# Nanobody substitutions at the interface with a phosphopantetheine-binding protein

The target is a bacterial phosphopantetheine-binding protein, or one domain of it: MAVTANDVLELMKEAGIKASVVASLKNDVPLLSQGMDSLDIPIVAAAVEAKYGVKLSSAQSSQLKTINDLAAFLSK

The starting nanobody, numbered sequentially rather than by an antibody scheme: QVQLQESGGGLVQPGGSLRLSCAASGTIFGDSATGWYRQAPGKERELVASITSLGVLWYAESVEGRFTISRDNVKNTLYLQMNSLKPEDTAMYYCRDKETKSWGQGTQVTVSS

Co-folded model of the target and the binder:
Amino acid sequence: MAVTANDVLELMKEAGIKASVVASLKNDVPLLSQGMDSLDIPIVAAAVEAKYGVKLSSAQSSQLKTINDLAAFLSK
Amino acid sequence: QVQLQESGGGLVQPGGSLRLSCAASGTIFGDSATGWYRQAPGKERELVASITSLGVLWYAESVEGRFTISRDNVKNTLYLQMNSLKPEDTAMYYCRDKETKSWGQGTQVTVSS
């Protein structure tokens, strides 16, 4: 099942990240480089686990830096 | 207005342990993501551990397995248990709640023989 960048963006909004922040995100730019709060990373990780049943380790969280990276990981 | 007070730092030898505390007023830690940051001399401040409002834990790779973040919602206090301390853990440690825009004074942790 393919997970798209838009699916990830919608998940972030459902998890409680402000829609204005999500709307400004570029899919191939590291999230922390484009103004996302570092405390939002664990929030996204929790939402991924809840929706896709995939637990992101701290190592995976540091390696999956962009929306595109995460969508590709989840599409496996 | 949220106010956070870090404490529990000190000087310890390598392999030692410290427990940091963060007391909050004006917010309830269980209502937002919270975490511990550190800033070593000459380095940028980095997130080392966090806990979400849902209780999901996150640790930086450099501290995973050695540090444990916890939250006591009755006392409204965030903790960081630091075990097996190394010289590279030497830094000023800060707690932060996602709604807080400014940094506090921090608590110094120094790991030196």

Every structure and every effect on binding described here comes from computation, with no experiment behind it.

## The CDR2 loop

Trial 1 is p.Thr52Ser, and taken alone, it is predicted to bind more tightly than the starting design. The start has no reliable pose, whereas binder Ser52 hydrogen-bonds to the backbone of target Ala15 and rests against target Ile43. Serine keeps threonine's hydroxyl but drops its methyl branch, which may let it fit closer to the backbone. This variant becomes the parent, the design on which further trials build.

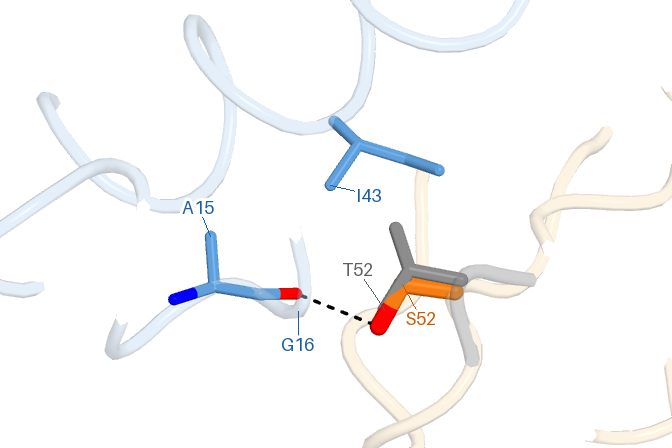
Here p.Thr52Ser is shown with the old binder laid onto the new pose, the old side chain gray, the new one orange, and target Ala15, Gly16 and Ile43 blue. Dashes in these pictures mark polar contacts in a single prediction; some don't hold up in repeat predictions, and the text doesn't count them.

A quick pass on trial 2, p.Ser52Tyr/p.Val56Ser/p.Leu57Thr, suggests that it hurts predicted binding. Binder Tyr52 still meets target Ile43 but loses the hydrogen bond, and Ser56 gives up valine's packing against target Ala15 and Ile43. The pose shifts, and binder Ser53 and Leu54 lose their contacts with the target's Ala15–Gly16 stretch. Extra bulk at 52 and less hydrophobic surface at 56 could both contribute. The parent stays.

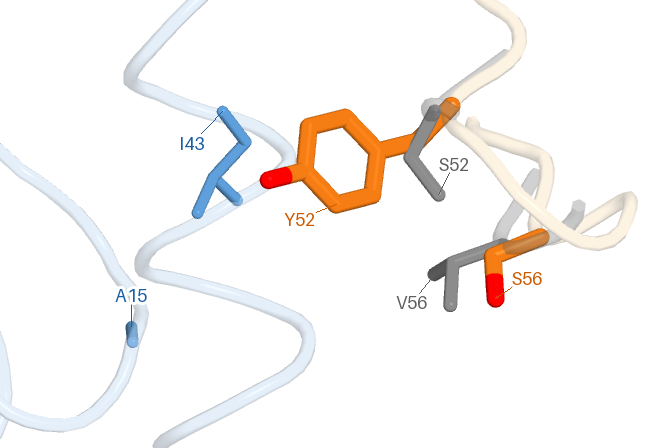
The p.Ser52Tyr/p.Val56Ser substitutions appear beside target Ala15 and Ile43, with the old binder laid onto the new pose.

For trial 3, p.Asp31Ala/p.Ser52Val/p.Trp58Ser, modelled binding deteriorates sharply. No convincing pose remains, so only the parent's contacts offer clues. Valine has no hydroxyl to offer target Ala15, and serine can hardly replace the broad ring that binder Trp58 lays against target Pro42 and Ala46. The effects cannot be separated, and none of the substitutions is kept.

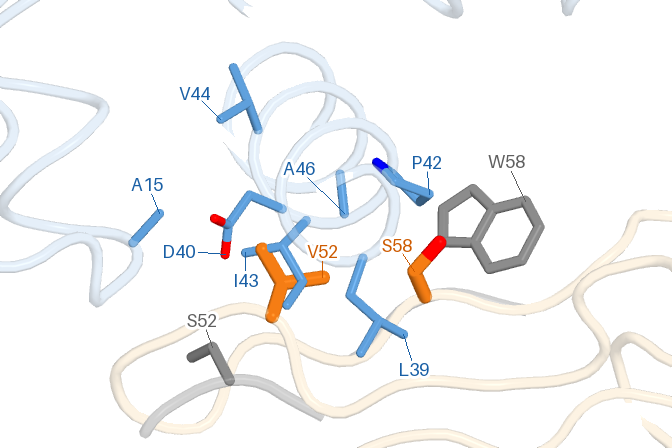
The p.Ser52Val/p.Trp58Ser substitutions are laid onto the parent's pose near target Ala15, Pro42, Ile43 and Ala46.

## CDR3 alongside CDR2

Trial 4, p.Gly55Asp/p.Leu57Thr/p.Lys98Ser, improves predicted affinity for the target. Binder Lys98 had a salt bridge with target Asp40; Ser98 gives that up and sits against target Asp37 and Leu39, while binder Lys101 gains a salt bridge with Asp37. Binder Asp55 makes no steady contact and Thr57 only grazes target Ala46. The visible change is therefore in CDR3, though that does not establish the cause. All three carry forward.

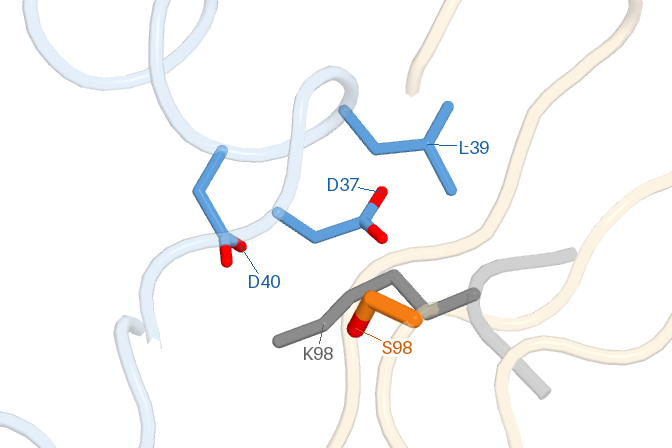
The p.Lys98Ser substitution is shown with target Asp37, Leu39 and Asp40.

Checked in silico, trial 5, p.Leu54Asp/p.Val56Ile/p.Glu99Ile, looks like a downgrade. Each substitution costs the binder something: Asp54 loses target Ala15, Ile56 loses target Ile43, and Ile99 touches target Lys18 without the former salt bridge. Thinner hydrophobic packing in CDR2 is one plausible explanation. The parent is unchanged.

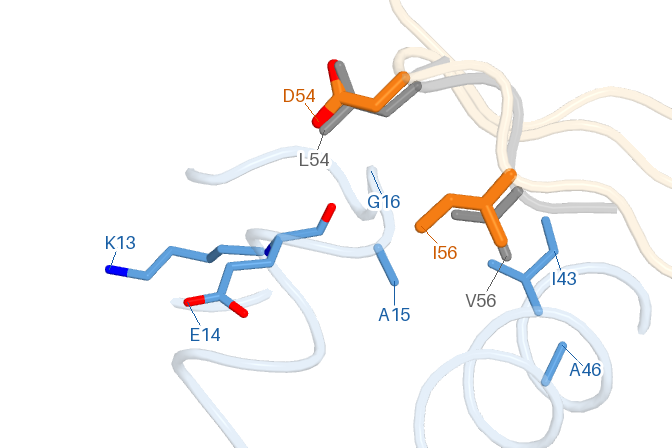
The p.Leu54Asp/p.Val56Ile pair appears near target Ala15, Gly16 and Ile43.

Taken alone, p.Arg96Phe in trial 6 is expected to bind less tightly than the parent. Both side chains lie against target Leu39, but only arginine also forms a salt bridge with target Asp37. Hydrophobic contact alone seems insufficient here, and binder Arg96 stays.

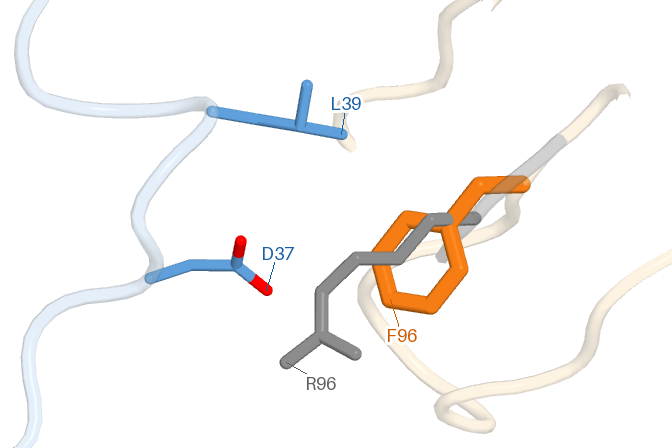
The p.Arg96Phe substitution is drawn with target Asp37 and Leu39.

On a quick pass, p.Leu54Tyr in trial 7 seems binding-neutral in the model. Tyrosine keeps leucine's contacts with target Ala15 and Gly16 and also reaches Glu14. The position apparently has room for a ring, but the added contact brings no clear benefit, so the parent keeps leucine.

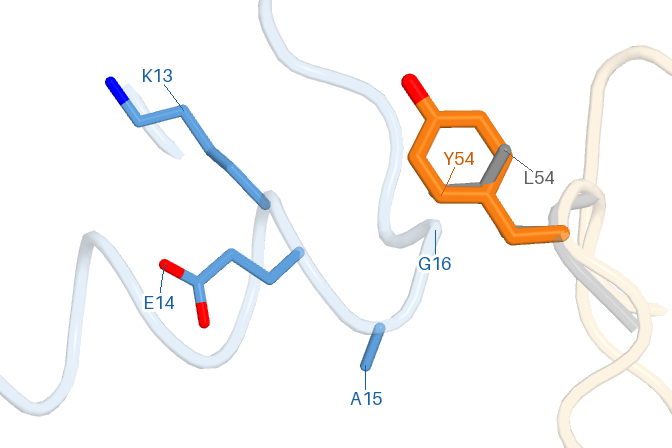
The p.Leu54Tyr substitution sits beside target Lys13, Glu14, Ala15 and Gly16.

For p.Ser98Gly in trial 8, predicted binding improves. Glycine itself only brushes target Asp37 and Leu39, where serine made firmer contact. Elsewhere, however, binder Ala33 now packs against target Leu39, and binder Ser50 hydrogen-bonds to that residue's backbone. Removing a side chain may let its neighbours settle closer. Gly98 enters the parent.

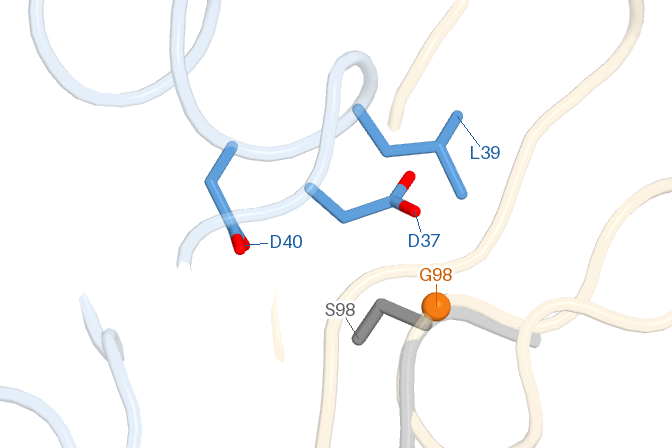
The p.Ser98Gly substitution is shown near target Asp37, Leu39 and Asp40.

Trial 9, p.Glu99Arg, greatly weakens computed affinity. Binder Glu99 had a salt bridge with target Lys18, and the variant has no dependable pose. Repulsion between arginine and lysine may contribute in this particular parent, although the cost of such a pairing depends on its surroundings. The substitution is not kept.

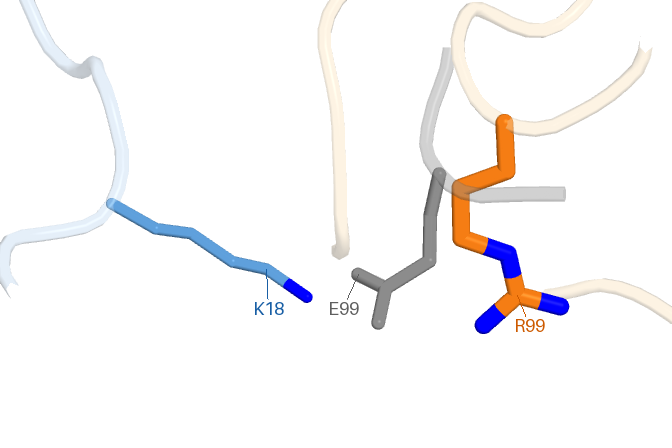
The p.Glu99Arg substitution is drawn with target Lys18.

## CDR1 and its neighbouring loops

Checked computationally, trial 10, p.Ala33Thr/p.Asp97Phe/p.Gly98Ser, looks like an upgrade. Binder Thr33 keeps the contact with target Leu39, adds Ile43 and hydrogen-bonds to Asp40, its methyl and hydroxyl suiting a patch that is both greasy and polar. Binder Phe97 only skims target Leu39, and the restored Ser98 meets target Asp37.

There are losses too: binder Tyr37 drops a hydrogen bond to target Ser38, and binder Ser50 lets go of target Leu39 and Ile43. Thr33 is an appealing explanation for the net gain, but it is not tested alone. All three substitutions carry forward.

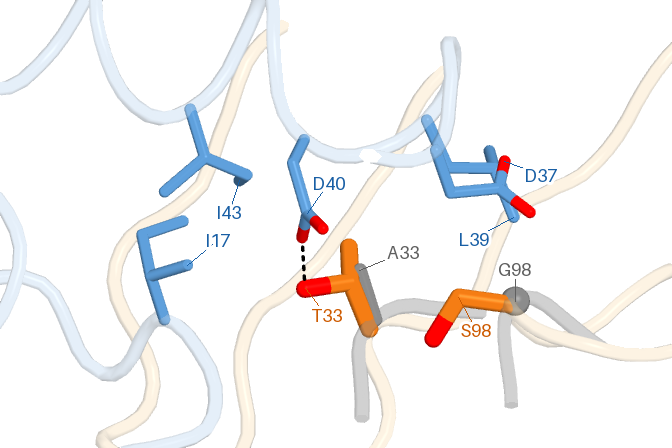
The p.Ala33Thr/p.Gly98Ser pair appears with target Asp37, Leu39, Asp40 and Ile43.

Taken alone, p.Gly30Ile in trial 11 is predicted to bind about as tightly as the parent. Neither residue makes a lasting contact with the target, so the added hydrophobic surface presumably has nothing to cover. The parent keeps glycine.

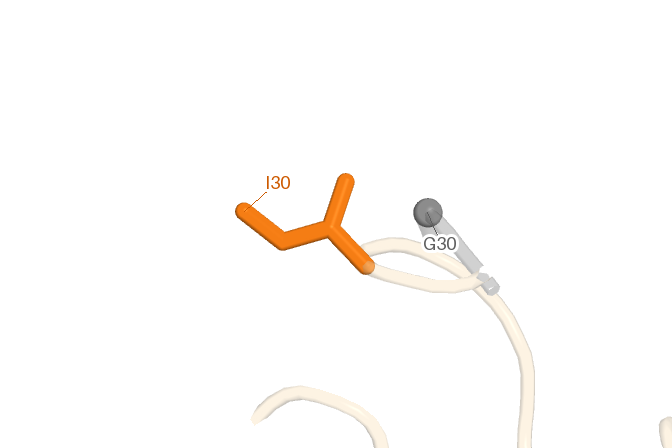
The p.Gly30Ile substitution has no target residue close enough to be drawn.

A quick pass on trial 12, p.Thr33Met/p.Ser52Asp, points to a large loss of predicted binding. The variant cannot be placed reliably. It removes two binder hydroxyls at positions that hydrogen-bond to target Asp40 and the Ala15 backbone. Methionine's length or aspartate's charge could further upset the fit, and neither is kept.

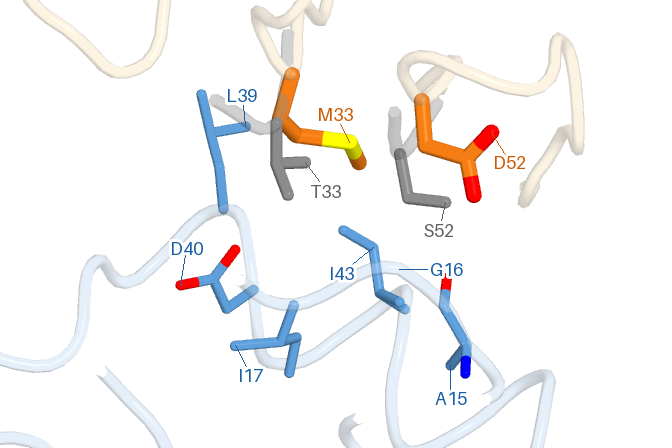
The p.Thr33Met/p.Ser52Asp pair is shown near target Ala15, Leu39, Asp40 and Ile43.

For p.Arg96Asp in trial 13, computed binding deteriorates. Contact with target Leu39 survives, but the salt bridge to target Asp37 and a hydrogen bond to target Ser38 disappear. An aromatic and an acidic replacement have now both fallen short, which suggests that the positive charge matters. Binder Arg96 remains.

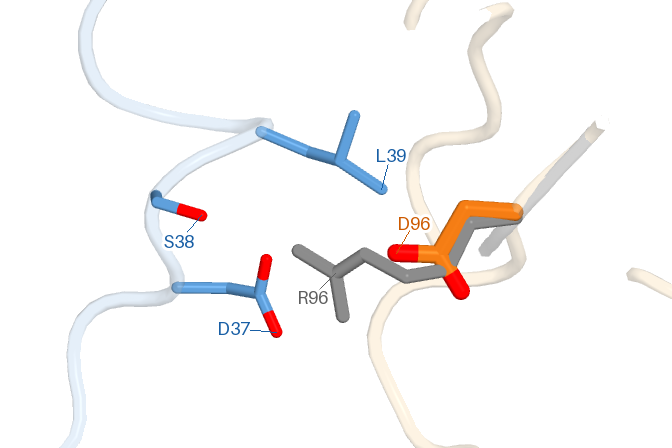
The p.Arg96Asp substitution appears beside target Asp37, Ser38 and Leu39.

Trial 14, p.Glu99Gln, leaves predicted affinity about as it is. Binder Gln99 gives up the salt bridge with target Lys18, but hydrogen-bonds to the backbone of target Gly35 and, through its own backbone, to target Asp37. These bonds may compensate, so the salt bridge looks replaceable. The parent retains Glu99.

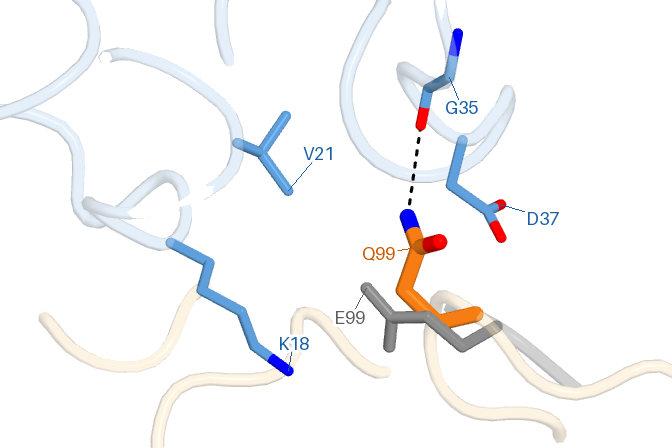
The p.Glu99Gln substitution is drawn with target Lys18, Val21, Gly35 and Asp37.

Checked in silico, trial 15, p.Gly35Tyr/p.Val56Tyr/p.Phe97Ile, looks like a major downgrade. No trustworthy pose emerges. In the parent, binder Gly35 and Phe97 lie just within reach of target Leu39, while binder Val56 fits against target Ala15 and Ile43. Two new tyrosine rings may crowd the interface, though no single substitution can be blamed. All are dropped.

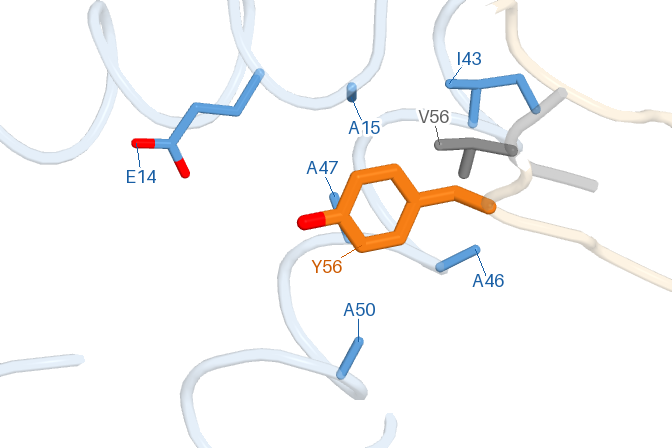
The p.Val56Tyr substitution is shown near target Glu14, Ala15, Ile43 and Ala46.

The trial 16 variant, p.Ser32Ile/p.Thr33Phe/p.Ser52Val, is expected to bind far less tightly than the parent. It too lacks a reliable pose. As in trial 12, binder positions 33 and 52 both lose their hydroxyls, consistent with a need for small hydrogen-bonding residues next to target Ile43. The parent stands.

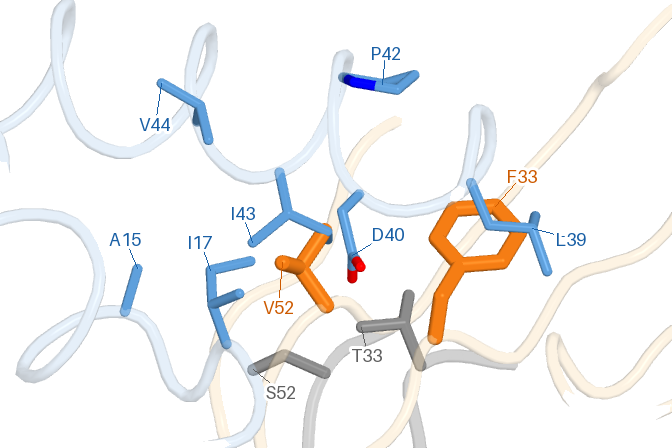
The p.Thr33Phe/p.Ser52Val substitutions are laid onto the parent's pose near target Ala15, Leu39, Asp40 and Ile43.

## Around target Lys18

A quick pass on trial 17, p.Ser32His/p.Glu99Arg, suggests that it helps predicted binding. Binder Arg99 loses the salt bridge and brings a like charge close to target Lys18, yet packs against it and makes a backbone hydrogen bond to target Asp37. Binder His32 has no steady target contact, where serine grazed Lys18.

The same arginine fares very poorly in trial 9, but here it comes with His32 and a parent that differs at 33, 97 and 98. Context evidently matters, though the contacts do not explain the reversal. Both substitutions carry forward.

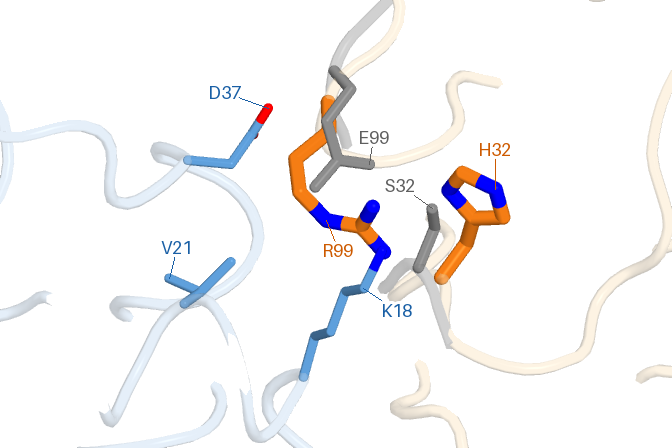
The p.Ser32His/p.Glu99Arg pair appears with target Lys18, Val21 and Asp37.

For p.Asp31Leu in trial 18, modelled binding deteriorates severely. In this parent, binder Asp31 lies against target Lys18 and forms a salt bridge with it. Leucine scarcely reaches the lysine, and binder Arg99 loses its packing there too. The aspartate may be what makes a nearby arginine tolerable, by offsetting the lysine's charge. Asp31 stays.

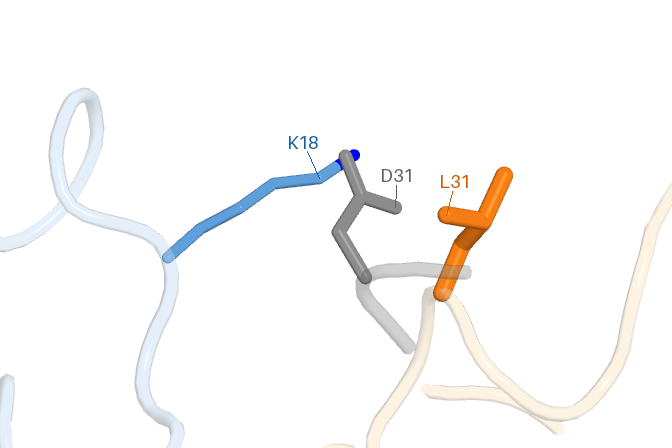
The p.Asp31Leu substitution is shown beside target Lys18.

## The interface as a whole

The best design overall is the trial 17 variant, predicted to bind far better than the start and with a confidently modelled interface. Its net changes are p.Ser32His/p.Ala33Thr/p.Thr52Ser/p.Gly55Asp/p.Leu57Thr/p.Asp97Phe/p.Lys98Ser/p.Glu99Arg.

Its sequence is: QVQLQESGGGLVQPGGSLRLSCAASGTIFGDHTTGWYRQAPGKERELVASISSLDVTWYAESVEGRFTISRDNVKNTLYLQMNSLKPEDTAMYYCRFSRTKSWGQGTQVTVSS

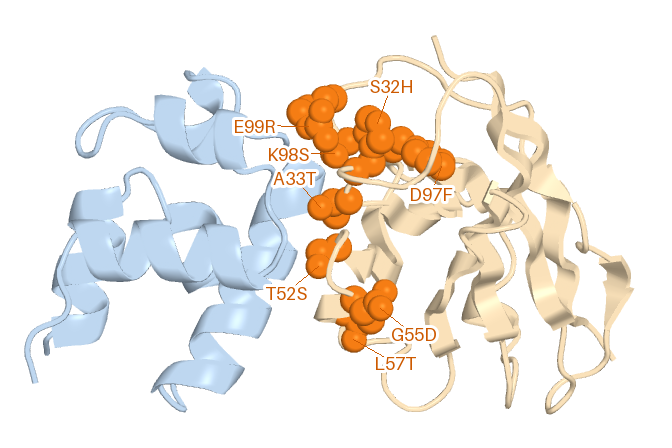
The whole complex shows the target in pale blue and the binder in pale orange, with side chains that differ from the start as orange spheres.

The predictions favor a binder that covers target Ala15, Leu39, Pro42 and Ile43 with hydrophobic side chains. Here those are Leu54, Val56 and Trp58 in CDR2, plus framework Tyr37 and Leu47, and position 54 also accepts tyrosine. Among them belong small hydroxyl residues: Ser52 for the backbone of target Ala15 and, on less direct evidence, Thr33 for target Asp40. Binder Ser53 adds a hydrogen bond to the backbone of target Gly16.

Single substitutions support two charge pairs, binder Arg96 with target Asp37 and binder Asp31 with target Lys18. Binder position 98 does well with serine or glycine, while 99 takes glutamate or glutamine, and arginine only in a suitable context.

The predictions argue against removing either charge pair, against bulky replacements at binder positions 33, 35 or 56 (all tried only in combination), and against replacing Ser52. They show no gain from adding hydrophobic surface out of the target's reach, as at binder position 30.